# An antibody interface on a *Helicobacter pylori* thiamin pyrophosphokinase-like domain

## The starting design

The starting design was an antibody Fv that laid its CDR-H3 loop along a strand of the target, a thiamin pyrophosphokinase-like substrate-binding domain-containing protein from *Helicobacter pylori*. All structures and changes in binding described here were predicted, and none was measured.

Target sequence: MLETPFTLPSFKGEQISLFSLDFKAQFTSKNLKYPLKNLRLKTLFSGSLNEATDSFFSLSSEPKSVVLVYQKFL

Starting design: VH: QVQLVQSGAEVKKPGASVKLSCKASGFILSIRVISWVRQAPGQGLEWMGEILPALGRINYAQKFQGRVTITADTSTSTAYMELSSLRSEDTAVYYCARQDALLIKISTNSITGSFGSWGQGTLVTVSS VL: DIQMTQSPSSLSASVGDKVTITCHASQGIYIILAWYQQKPGKAPKPLIYAASILQSGVPSRFSGGGSGADYTLTISSLQPEDFATYYCQQYYDLPLTFGQGTKVEIK

Predicted starting complex, target first:
């Protein structure tokens, strides 16, 4: 069972890079162009480029974890 | 281009307050974390606090709790920092900075970050 | 609070030298560390985030590394424009904290 999602404000089209420090954690997203569905994120060196599709996006994980988010590309 | 343009230098007496502005352009202020960081002459960098306007998230360093107020006006794309009860030790250059690289801790619902864009700095001199 | 200690506090070097600056955190910070360059009278310039990822526009002679509590910034071949003060910053927990700085001077 996934815990309460973390919601981050954004804008449609915002470039989002996601990296996990816990390679066993499975992530689920809302409002990302390339949805995460119980997905393990790759290492920092092979990070994932994604894109927000609305004014916010959400992330949850099982087990509870941390994620690096980079929002610089504008 | 992303820019943070700060208000001009201030000279204040002990006990006064100062309110500094940081005008953002090239990005949507309300969806980014803006921090205030100060640097006393010849000293290192000291984080004072931050705001994420769209979520109403505000955090202050304990040292400044009770004296600092950080706000944002999204209609003018401007962040503000007010520091009250000024002392000579508050003489410093005050920077606003935007967080670009974030750590999100899902378990504790927390955001921290490093700074990808900085304002030019505002010198505040507190002299008796 | 997580305390950040840089070493050395200052160093003198010649153009072309390899320069290494270290940053020690009072606890593990899991690569959640950034580096900044600051020249006199200027705002800090971001160099690196997540311990090793170069900010856009930063020359490839800069590199970062480390894990746990111990991190390094390396300049592989020092250039005249690299004489500055360098700061590390952890962003694993609030309050955000910086190292005390390392001044790199011309020998």
């Amino acid at each position: 069972m996934l815990e309460t999602p973390f919601t981050l404000p954004s804008f449609k089209g915002e470039q989002i890079s996601l990296f996990s420090l816990d390679f066993k954690a499975q992530f689920t997203s809302k409002n990302l162009k390339y949805p995460l569905k119980n997905l393990r994120l790759k290492t920092l060196f092979s990070g994932s480029l994604n894109e927000a599709t609305d004014s916010f996006f959400s992330l949850s994980s099982e087990p509870k974890s941390v994620v690096l988010v980079y929002q610089k590309f504008l | 281009q992303v820019q943070l343009v700060q208000s001009g230098a201030e000279v204040k007496k002990p006990g006064a307050s100062v309110k500094l502005s940081c005008k953002a352009s090239g990005f949507i202020l309300s969806i980014r974390v803006i921090s205030w960081v100060r640097q006393a002459p010849g000293q290192g960098l000291e984080w004072m606090g931050e705001i994420l306007p769209a979520l109403g998230r505000i955090n202050y360093a304990q040292k400044f709790q009770g004296r600092v107020t950080i706000t944002a006006d999204t209609s003018t794309s401007t962040a503000y920092m007010e520091l009250s009860s000024l002392r000579s030790e508050d003489t410093a250059v005050y920077y606003c900075a935007r967080q670009d690289a974030l750590l999100i801790k899902i378990s504790t619902n927390s955001i921290t970050g490093s700074f990808g864009s900085w304002g030019q700095g505002t010198l505040v001199t507190v002299s008796s | 609070d997580i305390q950040m200690t840089q070493s050395p506090s200052s160093l003198s070097a010649s153009v072309g030298d390899k320069v290494t600056i270290t940053c020690h955190a009072s606890q593990g910070i899991y690569i959640i560390l950034a580096w900044y360059q600051q020249k006199p009278g200027k705002a800090p310039k971001p160099l690196i985030y997540a311990a090793s990822i170069l900010q856009s526009g930063v020359p490839s002679r800069f590199s970062g590394g480390g894990s746990g509590a111990d991190y390094t910034l390396t300049i592989s071949s020092l250039q005249p424009e690299d004489f500055a003060t360098y700061y590390c910053q952890q962003y694993y927990d609030l309050p955000l904290t910086f190292g005390q700085g390392t001044k790199v001077e011309i020998k």

Numbering runs sequentially along each chain. Heavy- and light-chain residues carry the prefixes H: and L:, and target residues have none.

The backbones of H:Asp100, H:Leu102, H:Ile104 and H:Ile106 formed hydrogen bonds with Gln71, Val69, Val67 and Ser65, respectively, in an antiparallel pairing. CDR-H1 and CDR-H2 covered Phe6 and the stretch from Pro9 to Phe11, while H:Arg32 formed a salt bridge with Glu14. The light chain met Leu21, Leu44, Leu68 and Tyr70. Each mutant was built on and compared with the best design up to that point, called the reference.

## CDR-H3 and its flanking contacts

The first mutant combined H:Asn109Gly, H:Ser114Thr and L:Ile32Leu, and there was reason to expect weaker binding. Glycine kept little of the asparagine's contact with Phe6, and L:Leu32 held Leu21 but lost Leu68. Position H:114 lacked a stable contact with either side chain. H:Ile106 also left Leu59 and took over the Val67 contact from H:Ile104. Thinner packing may explain the decline, but no single mutation could be blamed.

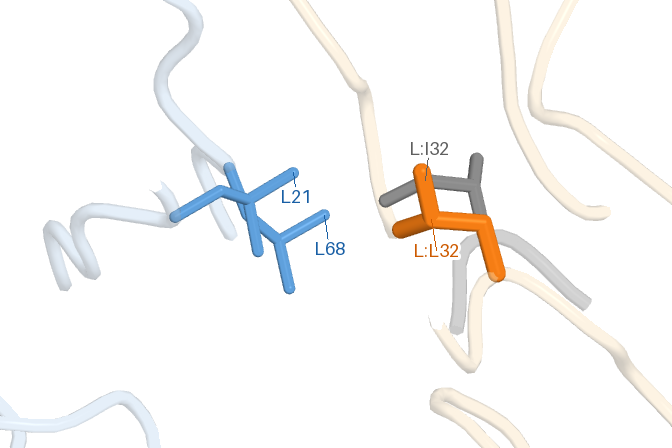
L:Ile32Leu beside Leu21 and Leu68, with the old side chain gray, the new one orange and target residues blue. Dashes in these pictures mark polar contacts in a single prediction; a bond that most other predictions lack is treated as absent in the text.

With H:Arg57Ile, predicted binding strength was far lower than for the reference. This CDR-H2 arginine had rested against Phe6, and the mutant could not be placed reliably on the target. A short, branched isoleucine may be unable to replace a long, charged side chain lying against an aromatic ring.

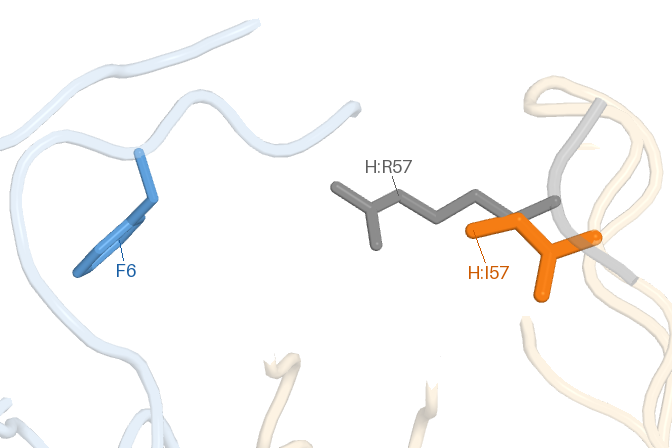
H:Arg57Ile beside Phe6.

For H:Lys105Leu with L:Ile32Leu, the affinity prediction was a decline. The lysine had contacted Val66 and the isoleucine Leu21 and Leu68, but no dependable arrangement emerged for their replacements. L:Ile32Leu had now appeared in two weaker predictions, which cast suspicion on it without isolating its effect.

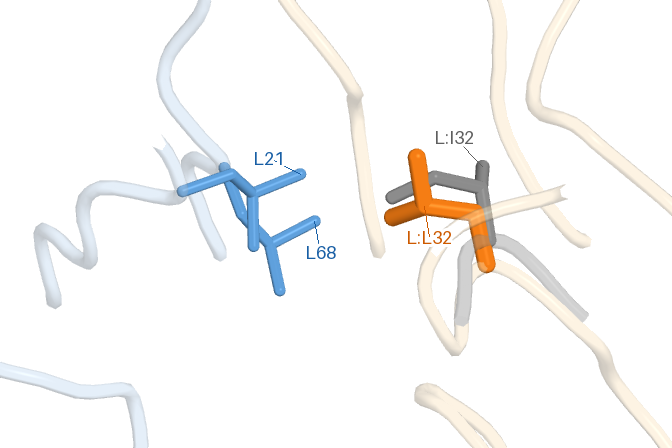
L:Ile32Leu beside Leu21 and Leu68.

Relative to the reference, the mutant carrying H:Arg32Gln, H:Ile106Tyr and L:Tyr49Asn was predicted to bind far worse. Its placement was uncertain. Glutamine removed the charge that had paired with Glu14, and asparagine removed the framework ring that had lain against Tyr70. Tyrosine brought a hydroxyl to the site by Phe27, Leu59 and Ser60. Any of these could have contributed.

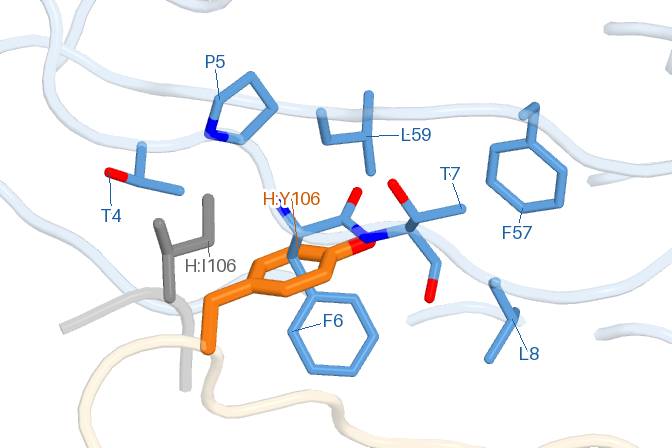
H:Ile106Tyr, overlaid on the reference pose, near Phe6, Leu8, Phe57 and Leu59.

## The CDR-H3 tip and the light-chain edge

H:Ser107Gln was expected to make binding neither stronger nor weaker. Both serine and glutamine lay against Lys64, so the longer polar side chain apparently fitted without adding anything useful. The starting design remained the reference.

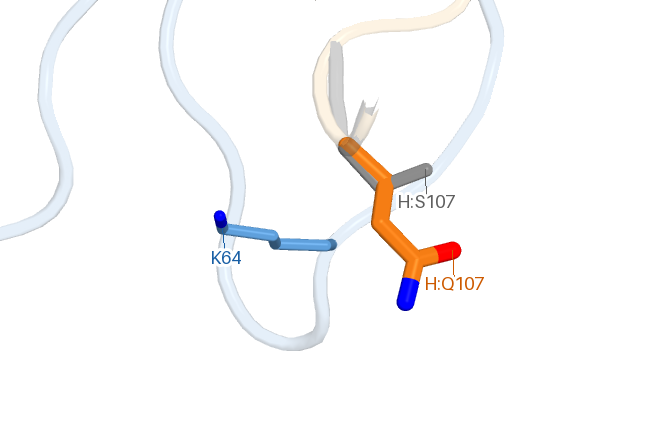
H:Ser107Gln beside Lys64.

Modelled binding for H:Lys105Arg with H:Ile106Phe was stronger than for the reference. Arginine kept the lysine's contact with Val66. Phenylalanine retained Phe27, Leu59, Ser60 and the backbone bond to Ser65, and also reached Phe6, Ser61, Lys64, Val66 and Val67, although H:Ser107 lost Lys64. Fuller occupation of this largely hydrophobic pocket was a plausible explanation, but the mutations were not tested separately. Both were carried into the new reference.

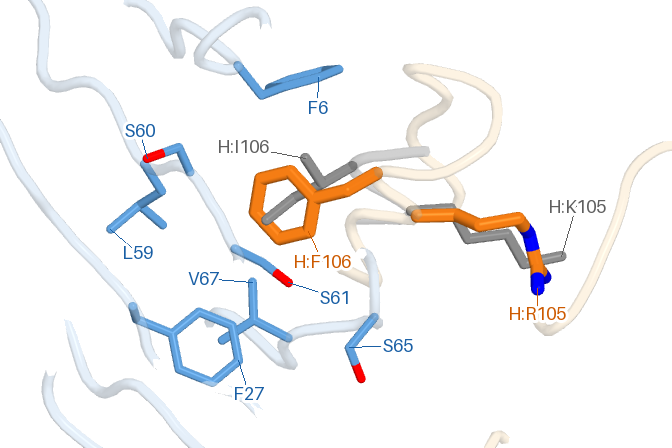
H:Ile106Phe and H:Lys105Arg, with Phe6, Phe27, Leu59, Ser60 and Val67 among the target residues drawn.

The affinity prediction for L:Ser52Asn showed no real departure from the reference. Neither residue at this CDR-L2 position engaged the target consistently, so the polar exchange presumably had little to act on. It was not retained.

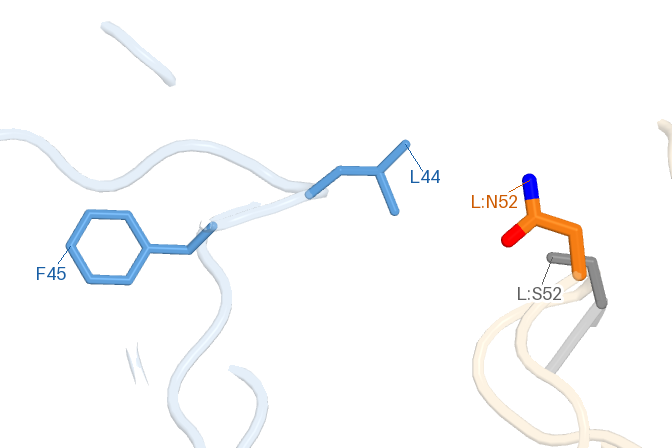
L:Ser52Asn with Leu44 and Phe45.

## Around Phe6 and the paired strand

Compared with the reference, H:Ile111Arg was predicted to bind much more weakly. Arginine preserved the isoleucine's contact with Phe6 and added a salt bridge to Glu3 and a hydrogen bond to the Thr7 backbone, while H:Arg57 lost Phe6. The new polar bonds may not have repaid the cost of bringing a charge into nonpolar surroundings and disturbing a neighbour.

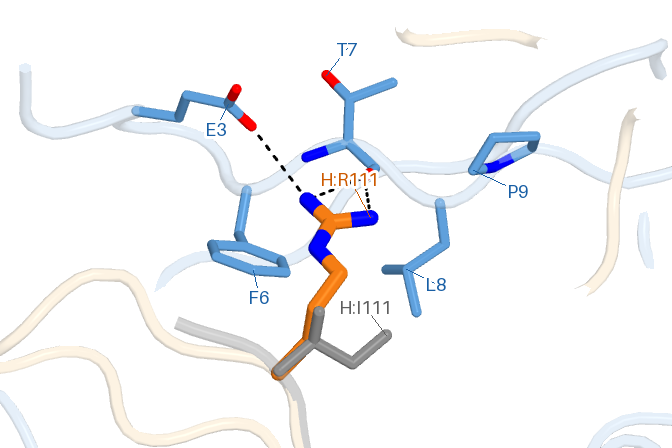
H:Ile111Arg with Glu3, Phe6, Thr7, Leu8 and Pro9.

There was reason to expect H:Arg57Phe with H:Ile104Val to weaken binding greatly. No trustworthy complex was obtained. Valine shortened a side chain that had been set among Phe6, Leu8, Val67 and Val69, and phenylalanine replaced the arginine against Phe6. The result echoed H:Arg57Ile, although either mutation could have been responsible here.

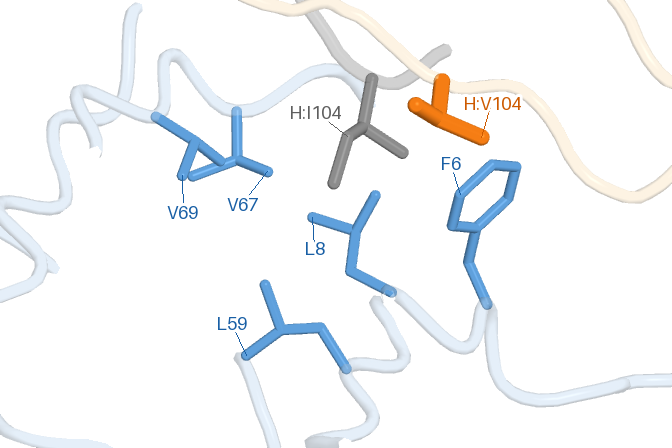
H:Ile104Val, overlaid on the reference pose, among Phe6, Leu8, Leu59, Val67 and Val69.

Predicted binding strength for H:Asp100His fell far below that of the reference, and its position on the target was unresolved. The aspartate had bonded to Gln71 through its backbone, as histidine could in principle also do, so the contacts did not explain the loss. The small acidic side chain may have helped to shape the base of CDR-H3.

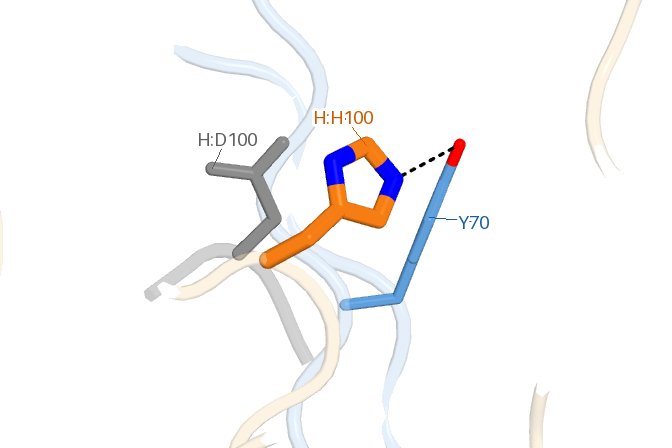
H:Asp100His near Tyr70.

## The light-chain face and the CDR-H3 strand

For H:Ser114Asp, L:Tyr91Phe and L:Leu94Tyr together, the affinity prediction was an improvement. In CDR-L3, L:Phe91 settled against Leu68, which the tyrosine had not engaged consistently, and H:Leu102 gained side-chain packing with Val69. Positions H:114 and L:94 had no lasting target contact before or after. Losing the hydroxyl may have suited the ring to a leucine surface, but the gain could be credited only to the set. All three mutations entered the reference.

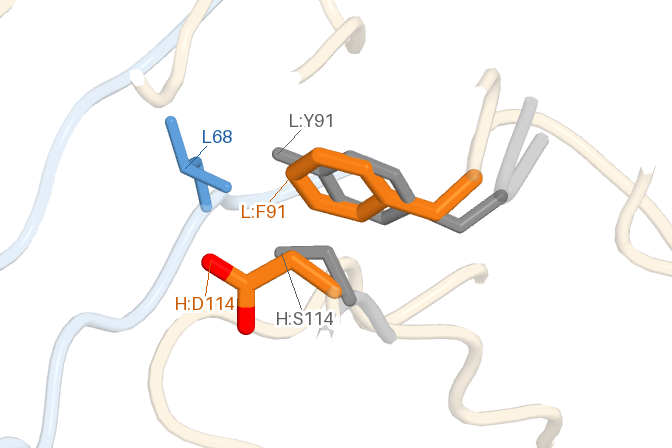
L:Tyr91Phe and H:Ser114Asp, shown with Leu68.

Relative to this reference, H:Gly26Lys with L:Ile31Val was predicted to bind about the same. The glycine's glancing contact with Leu74 disappeared, and the smaller valine lost Leu44 and only grazed Leu21. H:Asp100 gained contact with Tyr70, while H:Arg32 lost a hydrogen bond to the Gln71 backbone. These changes were either minor or offsetting, and neither mutation was kept.

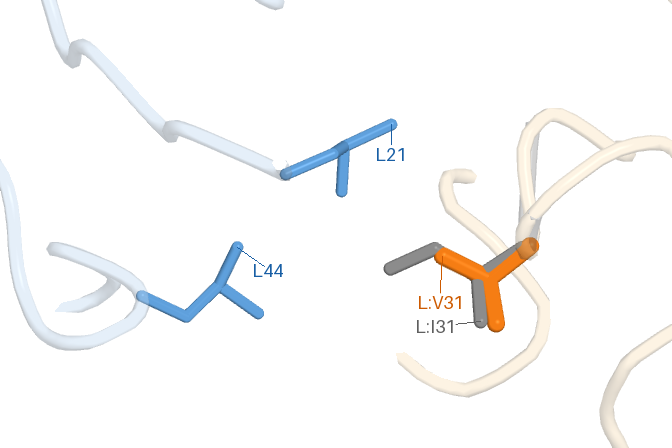
L:Ile31Val beside Leu21 and Leu44.

H:Ile104His was expected to make binding much weaker. The isoleucine had paired with the Val67 backbone and nestled among Phe6, Leu8, Val67 and Val69, whereas the mutant had no well-defined binding mode. A flat, polar imidazole was probably a poor match for this aliphatic and aromatic cluster.

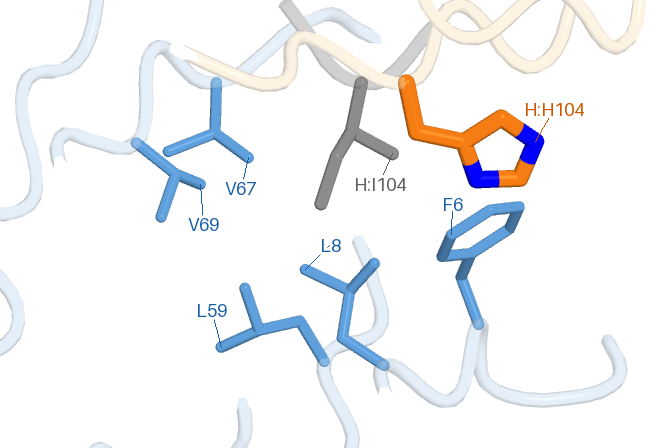
H:Ile104His, overlaid on the reference pose, among Phe6, Leu8, Leu59, Val67 and Val69.

Computed binding strength for L:Ile31Leu seemed level with the reference. Leucine kept Leu44 but gave up Leu21, and H:Leu103 lost Leu68. Together with the valine result, this suggested that CDR-L1 tolerated several aliphatic shapes here. The isoleucine stayed.

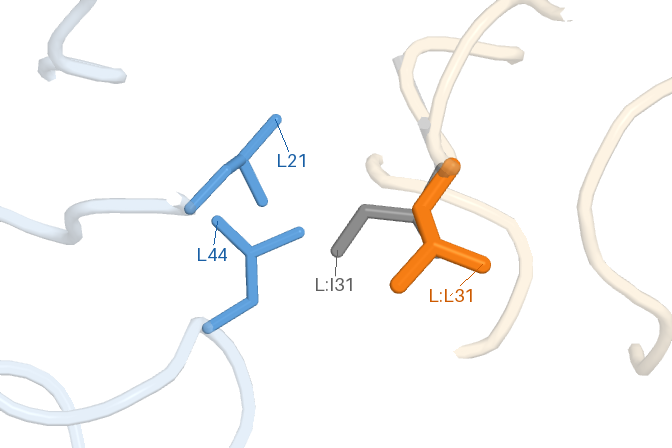
L:Ile31Leu beside Leu21 and Leu44.

The affinity prediction for H:Phe106Tyr was a steep decline. Tyrosine kept the backbone bond to Ser65 and added a hydrogen bond to the Leu59 backbone, but lost Phe27 and Val67. H:Arg32 also stopped packing against Gln71. Accommodating the hydroxyl probably drew the ring away from the pocket's hydrophobic lining, consistent with the earlier mutant that carried tyrosine here.

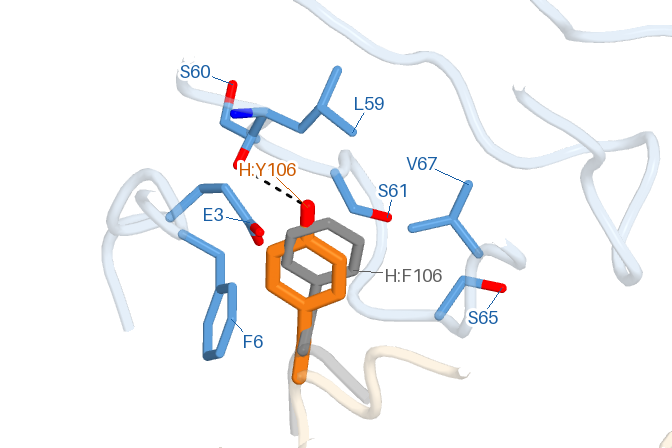
H:Phe106Tyr with Phe6, Leu59, Ser60, Ser61, Ser65 and Val67.

## The surface from Phe6 to Phe11

Against the reference, the combination of H:Ile31Thr, H:Asn109Asp and L:Tyr49Phe was predicted to bind about equally well. Threonine kept Pro9 but released Ser10 and Phe11, and H:Ile28 also lost Phe11. H:Asp109 still met Phe6, and L:Phe49 still met Tyr70. Unless the effects cancelled, the Phe11 contacts and the tyrosine hydroxyl contributed little. The reference was unchanged.

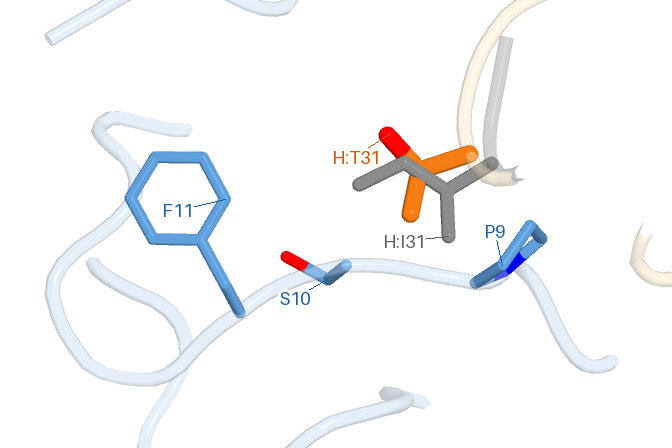
H:Ile31Thr beside Pro9, Ser10 and Phe11.

There was reason to expect weaker binding from H:Leu102Arg. The backbone bond to Val69 survived, but the side chain exchanged its packing on Val69 for a hydrogen bond to Gln71, and L:Ile31 lost Leu44. A charged side chain apparently suited this part of the paired strand less well than a nonpolar one.

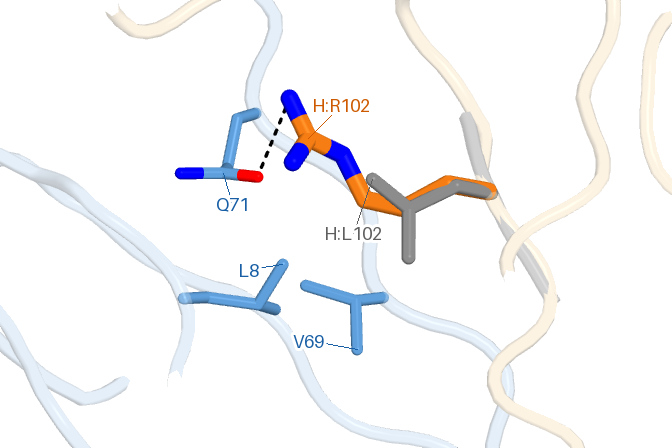
H:Leu102Arg with Leu8, Val69 and Gln71.

Predicted binding strength for H:Ile111Leu was higher than for the reference. Both isomers contacted Phe6 and Leu8, and H:Leu102 lost its packing on Val69, so the contacts alone did not explain the gain. Leucine's different branching may have fitted better while preserving the nonpolar character that arginine had lacked. The mutation was retained.

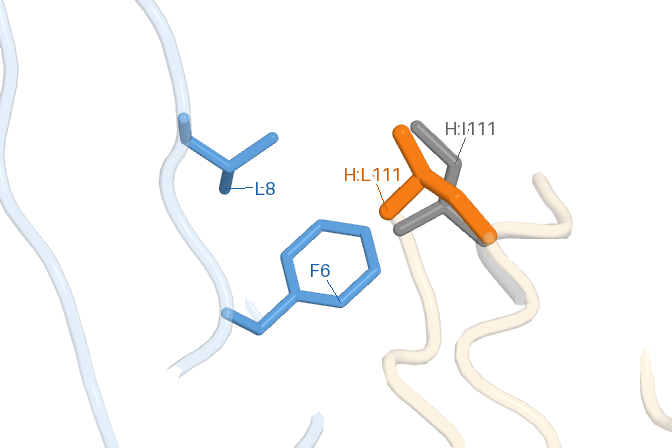
H:Ile111Leu beside Phe6 and Leu8.

## The resulting interface

This last mutant was the best design overall, carrying H:Lys105Arg, H:Ile106Phe, H:Ile111Leu, H:Ser114Asp, L:Tyr91Phe and L:Leu94Tyr. It was predicted to bind far better than the starting design, although its modelled interface was only moderately certain.

Final design: VH: QVQLVQSGAEVKKPGASVKLSCKASGFILSIRVISWVRQAPGQGLEWMGEILPALGRINYAQKFQGRVTITADTSTSTAYMELSSLRSEDTAVYYCARQDALLIRFSTNSLTGDFGSWGQGTLVTVSS VL: DIQMTQSPSSLSASVGDKVTITCHASQGIYIILAWYQQKPGKAPKPLIYAASILQSGVPSRFSGGGSGADYTLTISSLQPEDFATYYCQQFYDYPLTFGQGTKVEIK

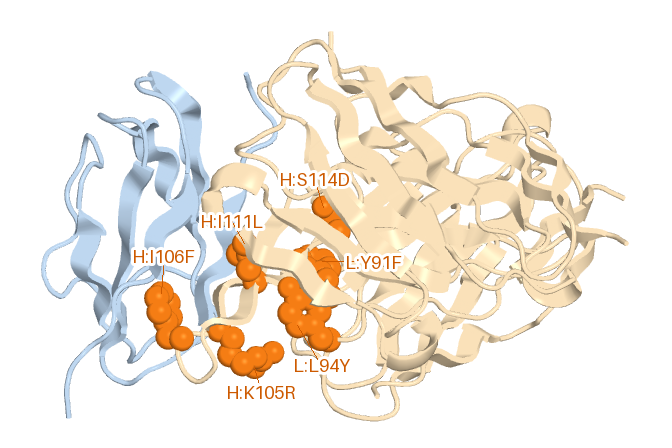
The whole final complex, with the target pale blue, the binder pale orange and side chains that differ from the start as orange spheres.

## What the target wants from a binder

The predictions favored a CDR-H3 paired by its backbone with Ser65 to Gln71 and anchored by nonpolar side chains. They preferred isoleucine at H:104 among Phe6, Leu8, Val67 and Val69, phenylalanine at H:106 by Phe27 and Leu59, leucine at H:111 against Phe6 and Leu8, and leucine over arginine at H:102. They also favored keeping H:Arg57 and H:Asp100.

Support for H:Arg105 on Val66 and L:Phe91 on Leu68 came only from combined mutations, as did the case for keeping L:Ile32 and the H:Arg32 salt bridge to Glu14. Positions H:107, L:31 and L:52 tolerated the substitutions tried.

The changes to avoid were chiefly polar or charged groups at the hydrophobic anchors. Histidine at H:104, tyrosine at H:106 and arginine at H:102 or H:111 all lowered predicted binding, even where they formed new hydrogen bonds or a salt bridge.